# Designing an antibody Fv against a Paenibacillus DUF6171 family protein

Target sequence: MKISEAKIALLVEMASRSRPAVEDAEYERRVSICADCPGLQYGKTCRYCGCLVQVRAKLVESTCPFPYEPRWT

Starting Fv: VH: QVQLQETGGGLVQPGASMKLSCKASGFTDDGHYVYWVRQRPGQGLEWVAWIIMYNEDTDYNDKVKGRATITRDTSSNTAYLQMSSLTSEDTAVYYCARLDTRGLYWGQGTTVTVSS VL: DIVLTQTPLTLPVSPGQRATISCRASQSLLKSGINLLQWYQQKPGQPPKLLVYWGSKLFSGVPARFSGSGSGTDFTLTIHPVEPEDFATYFCQQDFSIRMTFGGGTKLEIK

Structure prediction before any mutation:
């Protein structure tokens, strides 16, 4: 999948405006966990939900979709 | 309670088409893979196709590519498998399975019998 | 696709004994420190039931007599002691690829 960083940033911003967002420290923590995850595809998406990791990680409501043992909560 | 129920199996003639349904209930997450996995009589399990319910990305086993189509209906939380040009090699129990944080959840299966 | 080869195909054992089942993968299933291989039990007319995930982690509710070991390409499921309810077919399954594959199965039979 080829999506620009600018488009990712826009999607994160849109998600954070429409739904509760986590604090920056928690966001960065979640993203860093995804960066070292076997489920990461193309550096950007999680194979287990098909979603952009940065968008999913930004939302308070989200949980990690990693099977058996979610990597963040 | 999470449940998956397959329907649409039965007896079909060679060369015919089939459409199987996988209805999920009790799931609260919309980002799941739905897999179709089949098991021929006395044989092991063979992946057939998957769809990501969120974005409709799909992939197919080479043995069914070109004659299989997997689709979804998000309003009913249902995935479908259509296959055409059926042969006796397609006789199997067809399971749907949904991957989430507890691993693969399996339905009870629906049996497709292709006979002349 | 990733090929999983199980041995033996049929394993006769008596209750109380140890059963050992092997699964070999055509490539390493180790990714980011995790072995992406599962073990399932299947009884006739039923869907598979998960026993072990990530090569060695026992799934919730599964009796402690089941254990998994191995890494990379070579994996083992051990049942000790074998109980009467354990006579069934066992499959390994990989999700290293989203194009998942299964081993051919090992039928555990009463001796």
């Amino acid at each position: 999948m080829k999506i620009s960083e600018a488009k990712i940033a826009l999607l994160v911003e849109m998600a954070s405006r429409s739904r509760p967002a986590v604090e920056d420290a928690e966001y960065e923590r979640r993203v860093s966990i995804c960066a070292d995850c076997p489920g990461l595809q193309y550096g950007k998406t999680c194979r287990y939900c098909g979603c952009l990791v940065q968008v999913r990680a930004k939302l308070v409501e989200s949980t990690c979709p990693f099977p058996y043992e979610p990597r963040w909560t | 309670q999470v449940q998956l129920q397959e329907t649409g199996g039965g007896l079909v003639q060679p060369g015919a088409s089939m459409k199987l349904s996988c209805k999920a209930s009790g799931f609260t997450d919309d980002g799941h893979y739905v897999y179709w996995v089949r098991q021929r009589p006395g044989q092991g399990l063979e992946w057939v196709a998957w769809i990501i319910m969120y974005n409709e990305d799909t992939d197919y086993n080479d043995k069914v590519k070109g004659r299989a189509t997997i689709t979804r209906d998000t309003s009913s939380n249902t995935a479908y498998l259509q296959m055409s040009s059926l042969t006796s090699e397609d006789t199997a129990v067809y399971y749907c399975a949904r991957l989430d944080t507890r691993g693969l959840y399996w339905g009870q299966g629906t049996t497709v019998t292709v006979s002349s | 696709d990733i090929v999983l080869t199980q041995t033996p195909l049929t394993l006769p054992v008596s209750p109380g004994q140890r059963a050992t089942i092997s699964c070999r993968a055509s490539q390493s299933l180790l990714k980011s420190g995790i072995n992406l291989l599962q073990w399932y039990q299947q009884k006739p007319g039923q869907p598979p039931k998960l026993l072990v995930y990530w090569g060695s982690k026992l799934f919730s509710g599964v009796p402690a007599r089941f254990s998994g070991s191995g890494s990379g390409t070579d994996f083992t499921l051990t049942i000790h002691p074998v109980e009467p309810e354990d006579f069934a077919t066992y499959f390994c399954q990989q999700d290293f690829s989203i194009r998942m594959t299964f081993g051919g199965g090992t039928k555990l039979e009463i001796k």

The site on this DUF6171 protein is mostly loops. The heavy chain meets target Arg47, Tyr48 and the proline-rich stretch from Pro65 to Pro70, while the light chain covers target Pro38, Arg47, Phe66, Tyr68 and Glu69. Numbering is sequential along each chain.

All structures and binding changes here are computed, not measured. Each variant is compared with the template, meaning the best design so far.

## Heavy-chain p.Tyr33Phe + light-chain p.Ser32Ala

Predicted affinity holds steady. In CDR-H1, phenylalanine still lies against target Arg47 and Tyr48 but lacks the hydroxyl that bonded to the Arg47 backbone. In CDR-L1, alanine keeps serine's contact with target Pro38. Neither hydroxyl seems essential, and the template is unchanged.

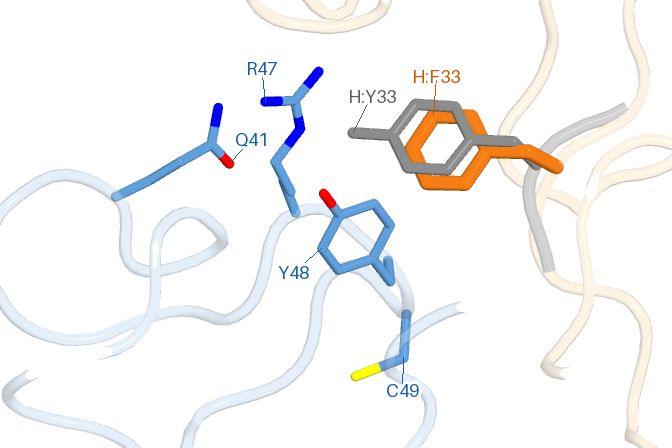
Heavy-chain p.Tyr33Phe, with the old side chain gray, the new one orange and target residues, including Arg47 and Tyr48, blue. Throughout, dashed lines are the polar contacts of just the one model drawn; the discussion ignores those that don't recur across predictions.

## Heavy-chain p.Asp100Trp + light-chain p.Ile34Gln

This pair is predicted to impair binding. The CDR-H3 aspartate only grazes target Pro67 and Tyr68, whereas the CDR-L1 isoleucine rests on target Pro38 and Phe66. The variant cannot be placed reliably, so crowding by tryptophan and a polar glutamine on a nonpolar patch are only possible explanations.

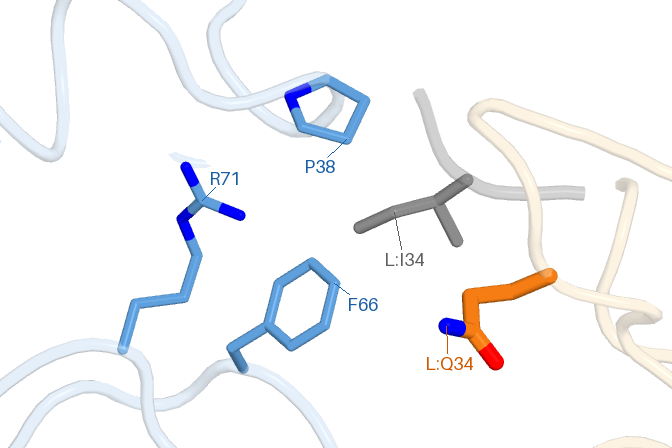
Light-chain p.Ile34Gln beside target Pro38 and Phe66.

## Heavy-chain p.Gly103Ile + light-chain p.Tyr53Val

Predicted affinity falls. The framework tyrosine lies against target Tyr68 and hydrogen-bonds to Glu69, a bond valine cannot make. Isoleucine also adds bulk where the CDR-H3 glycine skims target Pro67 and Tyr68. Either could matter, but the new contacts are uncertain.

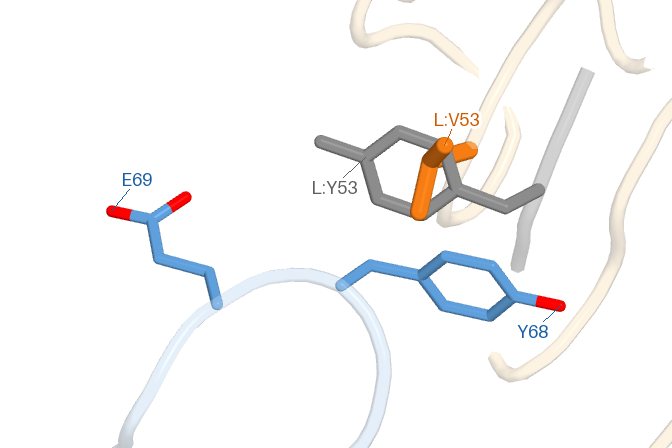
Light-chain p.Tyr53Val with target Tyr68 and Glu69.

## Light-chain p.Phe96Glu + p.Ser97Gly

Binding is predicted to stay about the same. Both original CDR-L3 residues hydrogen-bond to target Arg47 through their backbones, which may explain the tolerance for different side chains. Glutamate preserves its bond, while glycine retains only a faint contact.

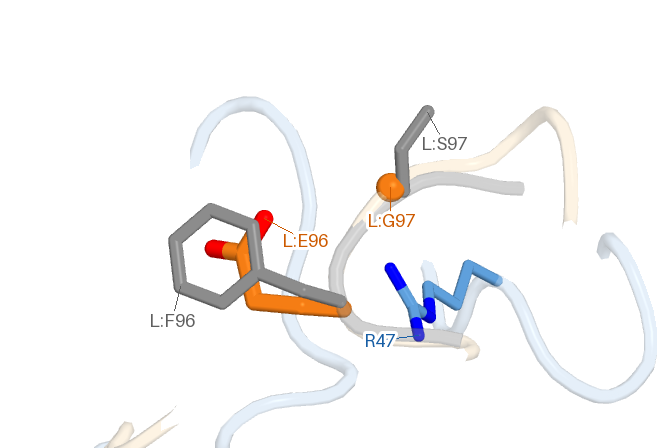
Light-chain p.Phe96Glu + p.Ser97Gly near target Arg47.

## Light-chain p.Leu36Arg + p.Tyr53His

Predicted affinity decreases sharply, and no dependable complex emerges. The CDR-L1 leucine sits at the fringe of target Pro38 and Tyr48, where a long, charged arginine may fit badly. Histidine, meanwhile, may be too short to reproduce tyrosine's bond to target Glu69.

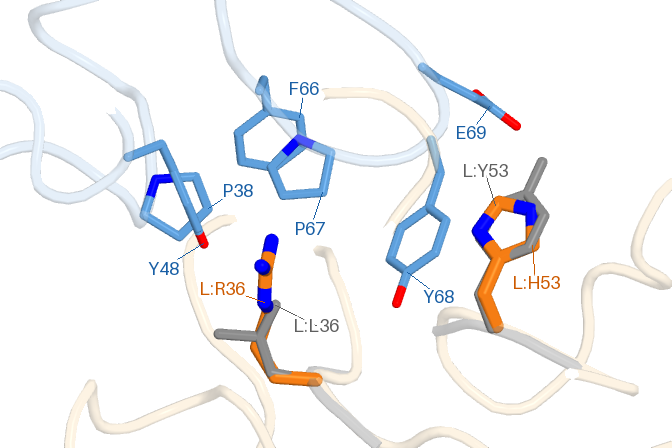
Light-chain p.Leu36Arg + p.Tyr53His overlaid on the template pose, with target Pro38, Tyr48, Tyr68 and Glu69.

## Light-chain p.Ser32Gly

The mutation is neutral for predicted binding. Removing the side chain nearly abolishes this position's contact with target Pro38, suggesting that serine contributes little there.

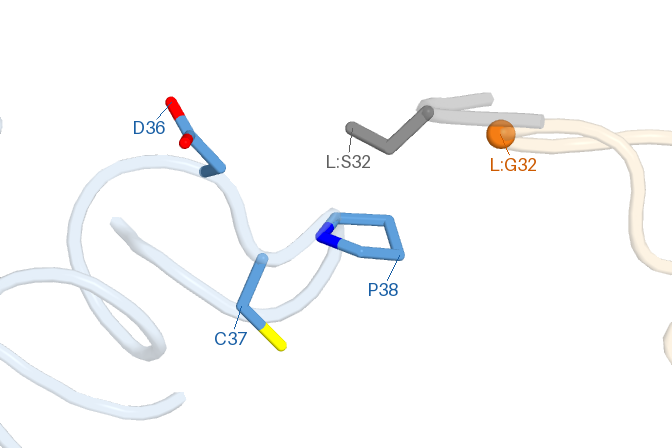
Light-chain p.Ser32Gly beside target Asp36, Cys37 and Pro38.

## Light-chain p.Trp54Thr

Predicted affinity hardly moves. The CDR-L2 tryptophan spans target Phe66, Tyr68 and Glu69, while the much smaller threonine reaches only Phe66. Light-chain Leu36 now settles against target Pro38, perhaps compensating.

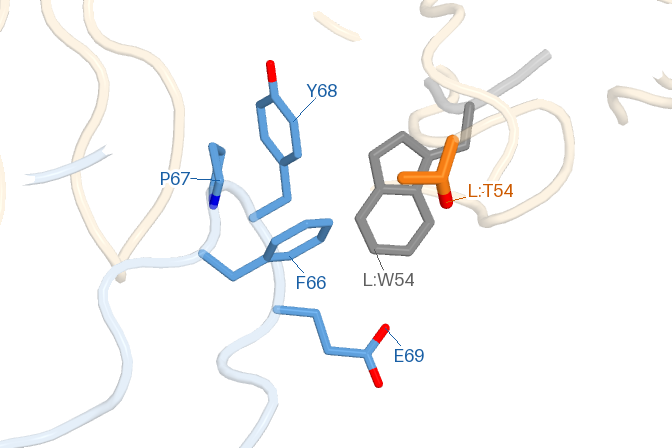
Light-chain p.Trp54Thr with target Phe66, Tyr68 and Glu69.

## Heavy-chain p.Leu99Met + light-chain p.Trp54Val

These mutations are predicted to impair binding severely. The CDR-H3 leucine normally fits against target Tyr48 and Pro67, and the variant gives no trustworthy structure. Since threonine, similar in size to valine, can replace the tryptophan, suspicion leans toward the flexible methionine, although it is never tested alone.

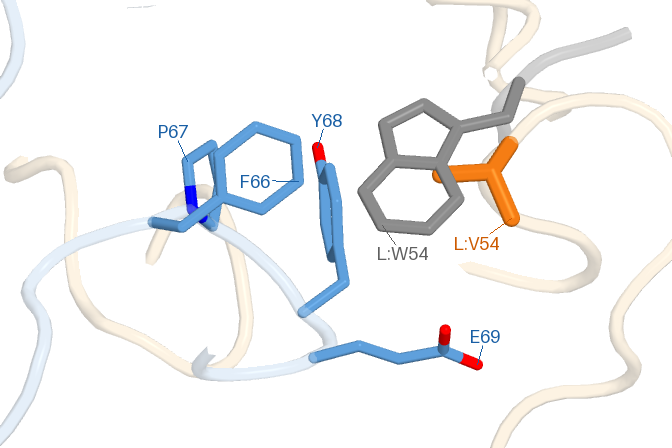
Light-chain p.Trp54Val near target Phe66, Tyr68 and Glu69.

## Light-chain p.Tyr53Met + p.Ile98Glu

Predicted affinity decreases. Methionine lacks the ring and hydroxyl that tyrosine presents to target Tyr68 and Glu69. Glutamate replaces a CDR-L3 isoleucine touching target Arg47 and could complement that charge, but the modelled pose is too uncertain to tell.

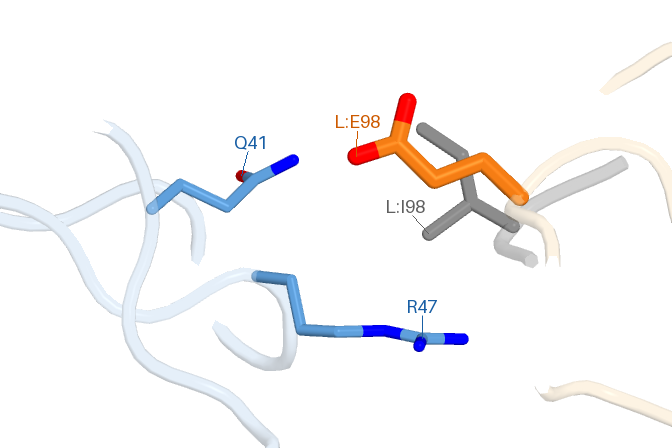
Light-chain p.Ile98Glu superimposed on the template pose, with target Gln41 and Arg47.

## Heavy-chain p.Ile52Leu + light-chain p.Ser32Lys

Predicted affinity rises, and this variant replaces the starting design as the template. Where serine met only target Pro38, lysine also reaches Cys37 and forms a salt bridge with Asp36, at the end of a target helix. In CDR-H2, leucine shifts the contact from target Gly50 to Cys49. Longer reach, better fit or both may account for the gain.

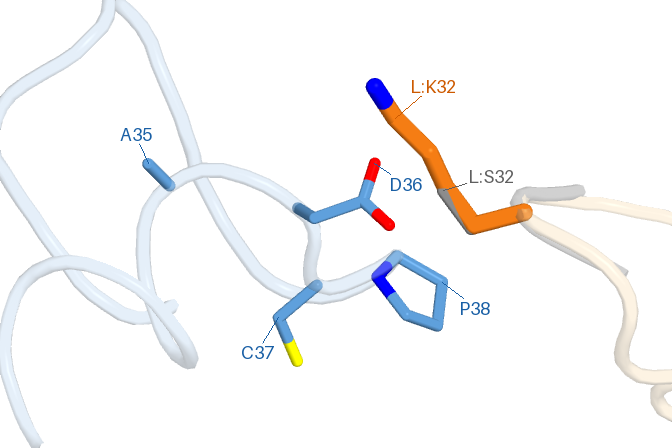
Light-chain p.Ser32Lys alongside target Asp36, Cys37 and Pro38.

## Heavy-chain p.Gly31Ile

This mutation is predicted to improve binding and joins the template. The CDR-H1 glycine scarcely reaches target Tyr48 and Cys49, whereas isoleucine presses against Cys49, plausibly filling empty space with nonpolar surface. The gain comes even though light-chain Lys32 loses its salt bridge to target Asp36.

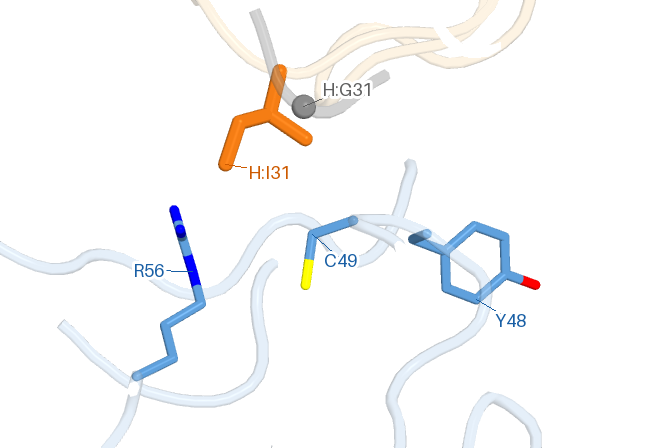
Heavy-chain p.Gly31Ile with target Tyr48, Cys49 and Arg56.

## Heavy-chain p.Gly103Phe

Predicted affinity falls steeply. Phenylalanine turns glycine's glancing contact with target Tyr68 into packing, heavy-chain Arg102 gains a backbone hydrogen bond to that tyrosine, and the light-chain Lys32 salt bridge returns. Against this, heavy-chain Thr101 loses target Pro70. The contacts do not explain so large a penalty; CDR-H3 may need glycine's small size or flexibility.

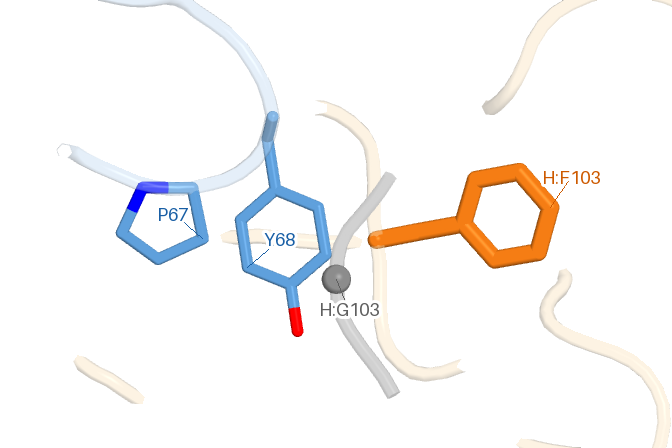
Heavy-chain p.Gly103Phe beside target Pro67 and Tyr68.

## Heavy-chain p.Thr101Val + light-chain p.Lys31Tyr

The result is a large decrease in predicted affinity. In CDR-H3, valine preserves threonine's contacts with target Pro65 and Pro70 and its backbone bond to Tyr68. In CDR-L1, tyrosine stays against target Pro38 but drops lysine's hydrogen bond to its backbone. Heavy-chain Leu99 also leaves target Tyr48. These modest changes leave the size of the drop unexplained.

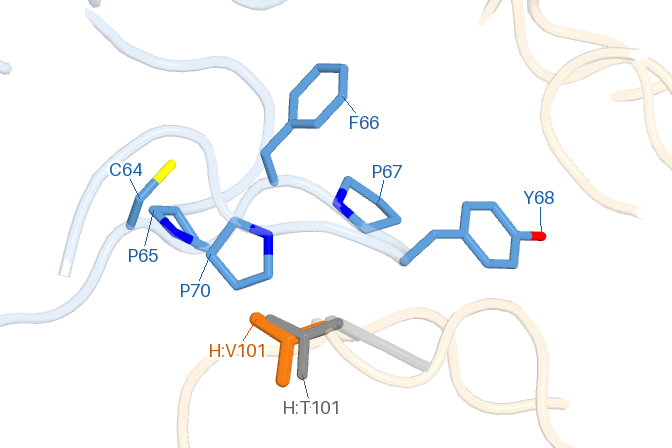
Heavy-chain p.Thr101Val among target Pro65, Tyr68 and Pro70.

## Heavy-chain p.Leu99Tyr + light-chain p.Asp95Ser

This variant is predicted to impair binding greatly. Tyrosine may be too large for leucine's place against target Tyr48 and Pro67. The CDR-L3 aspartate bonds to target Arg47 through its backbone, so serine might act through loop shape. Without a reliable pose, both ideas remain guesses.

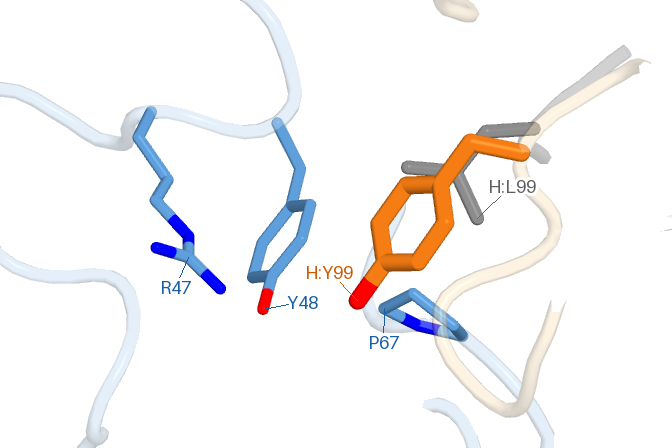
Heavy-chain p.Leu99Tyr overlaid on the template pose, near target Arg47, Tyr48 and Pro67.

## Light-chain p.Phe96Tyr

No appreciable change in affinity is predicted. The backbone hydrogen bond to target Arg47 persists, and the added hydroxyl finds no partner on the target.

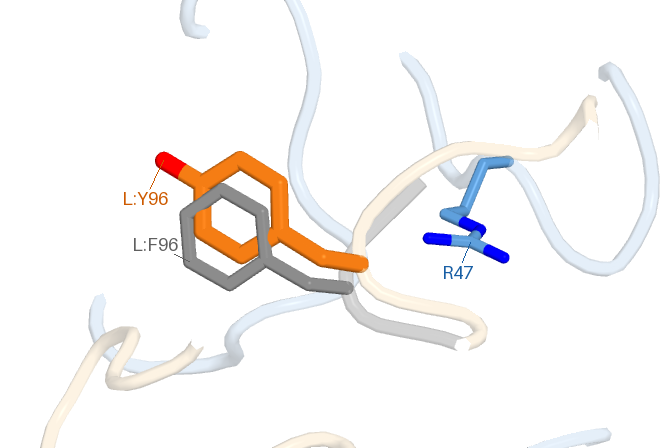
Light-chain p.Phe96Tyr next to target Arg47.

## Heavy-chain p.Asp100Thr + light-chain p.Phe96Ile

Here predicted affinity falls. With isoleucine, the backbone bond to target Arg47 disappears, possibly because branching near the backbone alters the loop. Threonine, like the aspartate before it, hardly meets target Pro67. Light-chain Lys32 regains its salt bridge, which evidently is not enough to compensate.

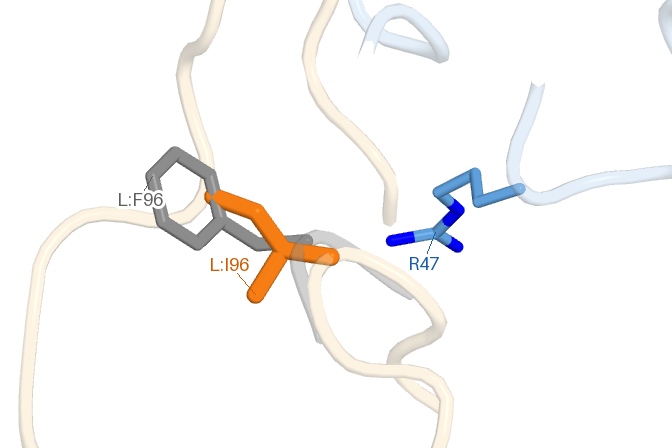
Light-chain p.Phe96Ile with target Arg47.

## Heavy-chain p.Tyr54Ile + p.Asp100Glu

Together these are predicted to impair binding. Before and after, the CDR-H2 position only brushes target Cys49, and the CDR-H3 acid stays peripheral. Heavy-chain Leu99 loses target Pro67, while the light-chain Lys32 salt bridge reappears. An indirect effect on CDR-H3 shape is plausible.

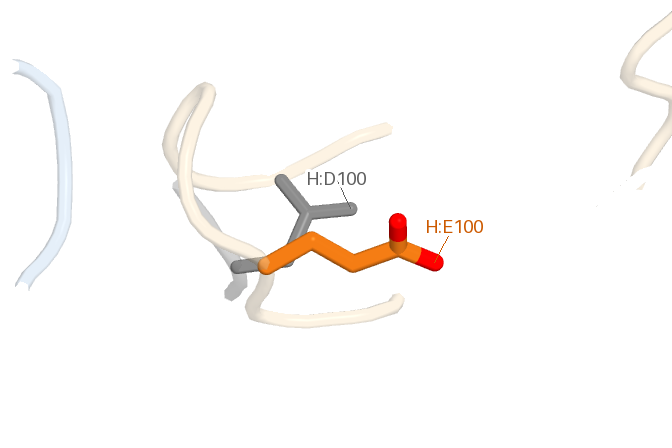
Heavy-chain p.Asp100Glu, with no target residue near enough to draw.

## Heavy-chain p.Leu104Val + light-chain p.Ile98Asp

Predicted affinity increases, and both mutations are kept. Aspartate exchanges isoleucine's nonpolar contact with target Arg47 for a salt bridge. The CDR-H3 valine, like leucine, only skirts target Tyr68.

The surrounding interface shifts too. Heavy-chain Ile31 gains target Pro65, heavy-chain Leu52 gains target Tyr48, and heavy-chain Leu99 trades target Tyr48 for Tyr68. Heavy-chain Tyr33 stops packing against target Arg47, and light-chain Lys31 loses its hydrogen bond to target Pro38. Charge pairing is an attractive explanation, but valine's contribution cannot be separated from it.

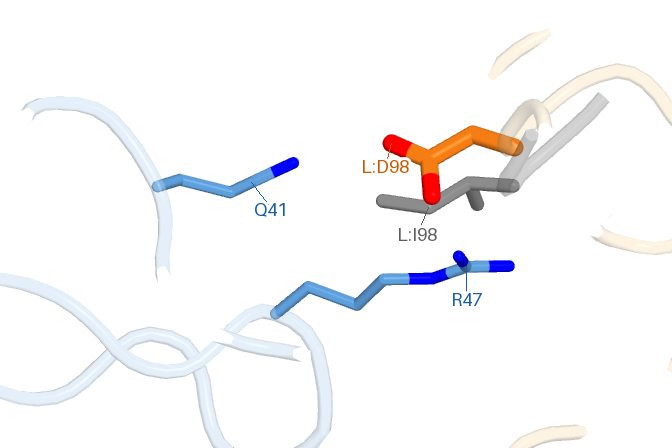
Light-chain p.Ile98Asp beside target Gln41 and Arg47.

## The final design and what the target favors

The best design carries heavy-chain p.Gly31Ile + p.Ile52Leu + p.Leu104Val and light-chain p.Ser32Lys + p.Ile98Asp. Its predicted affinity is far above that of the starting Fv, with moderate confidence in the modelled interface.

Final Fv: VH: QVQLQETGGGLVQPGASMKLSCKASGFTDDIHYVYWVRQRPGQGLEWVAWILMYNEDTDYNDKVKGRATITRDTSSNTAYLQMSSLTSEDTAVYYCARLDTRGVYWGQGTTVTVSS VL: DIVLTQTPLTLPVSPGQRATISCRASQSLLKKGINLLQWYQQKPGQPPKLLVYWGSKLFSGVPARFSGSGSGTDFTLTIHPVEPEDFATYFCQQDFSDRMTFGGGTKLEIK

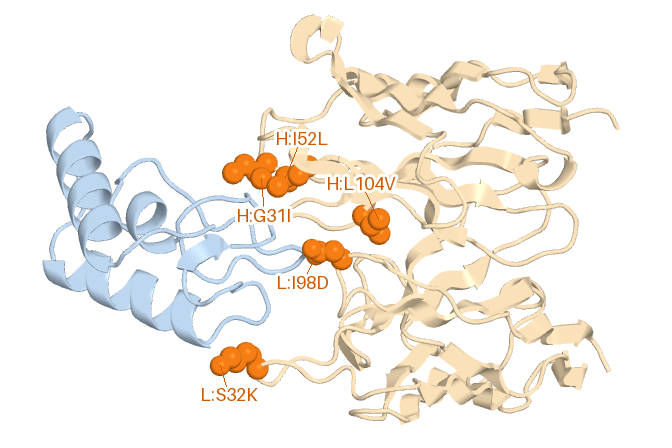
The final complex, with the target pale blue, the binder pale orange and side chains that differ from the start as orange spheres.

The predictions favor aliphatic side chains at heavy-chain 31 and 52 against target Cys49, aspartate at light-chain 98 opposite target Arg47, and lysine at light-chain 32 along target Asp36 to Pro38, where a salt bridge appears optional. Only the gain from heavy-chain Ile31 is isolated.

Around target Pro65 to Pro70, they favor keeping heavy-chain Leu99 and Thr101, nonpolar light-chain Ile34, and the ring and hydroxyl of light-chain Tyr53. Light-chain Lys31 is likewise best left against target Pro38. That evidence comes from paired mutations. Light-chain 54 tolerates threonine, and light-chain 96 accepts replacements that preserve its backbone bond.

The main thing to avoid is added bulk in CDR-H3, particularly at heavy-chain Gly103. Every variant replacing that glycine or heavy-chain Asp100 lowers predicted affinity, even though both residues make little contact with the target.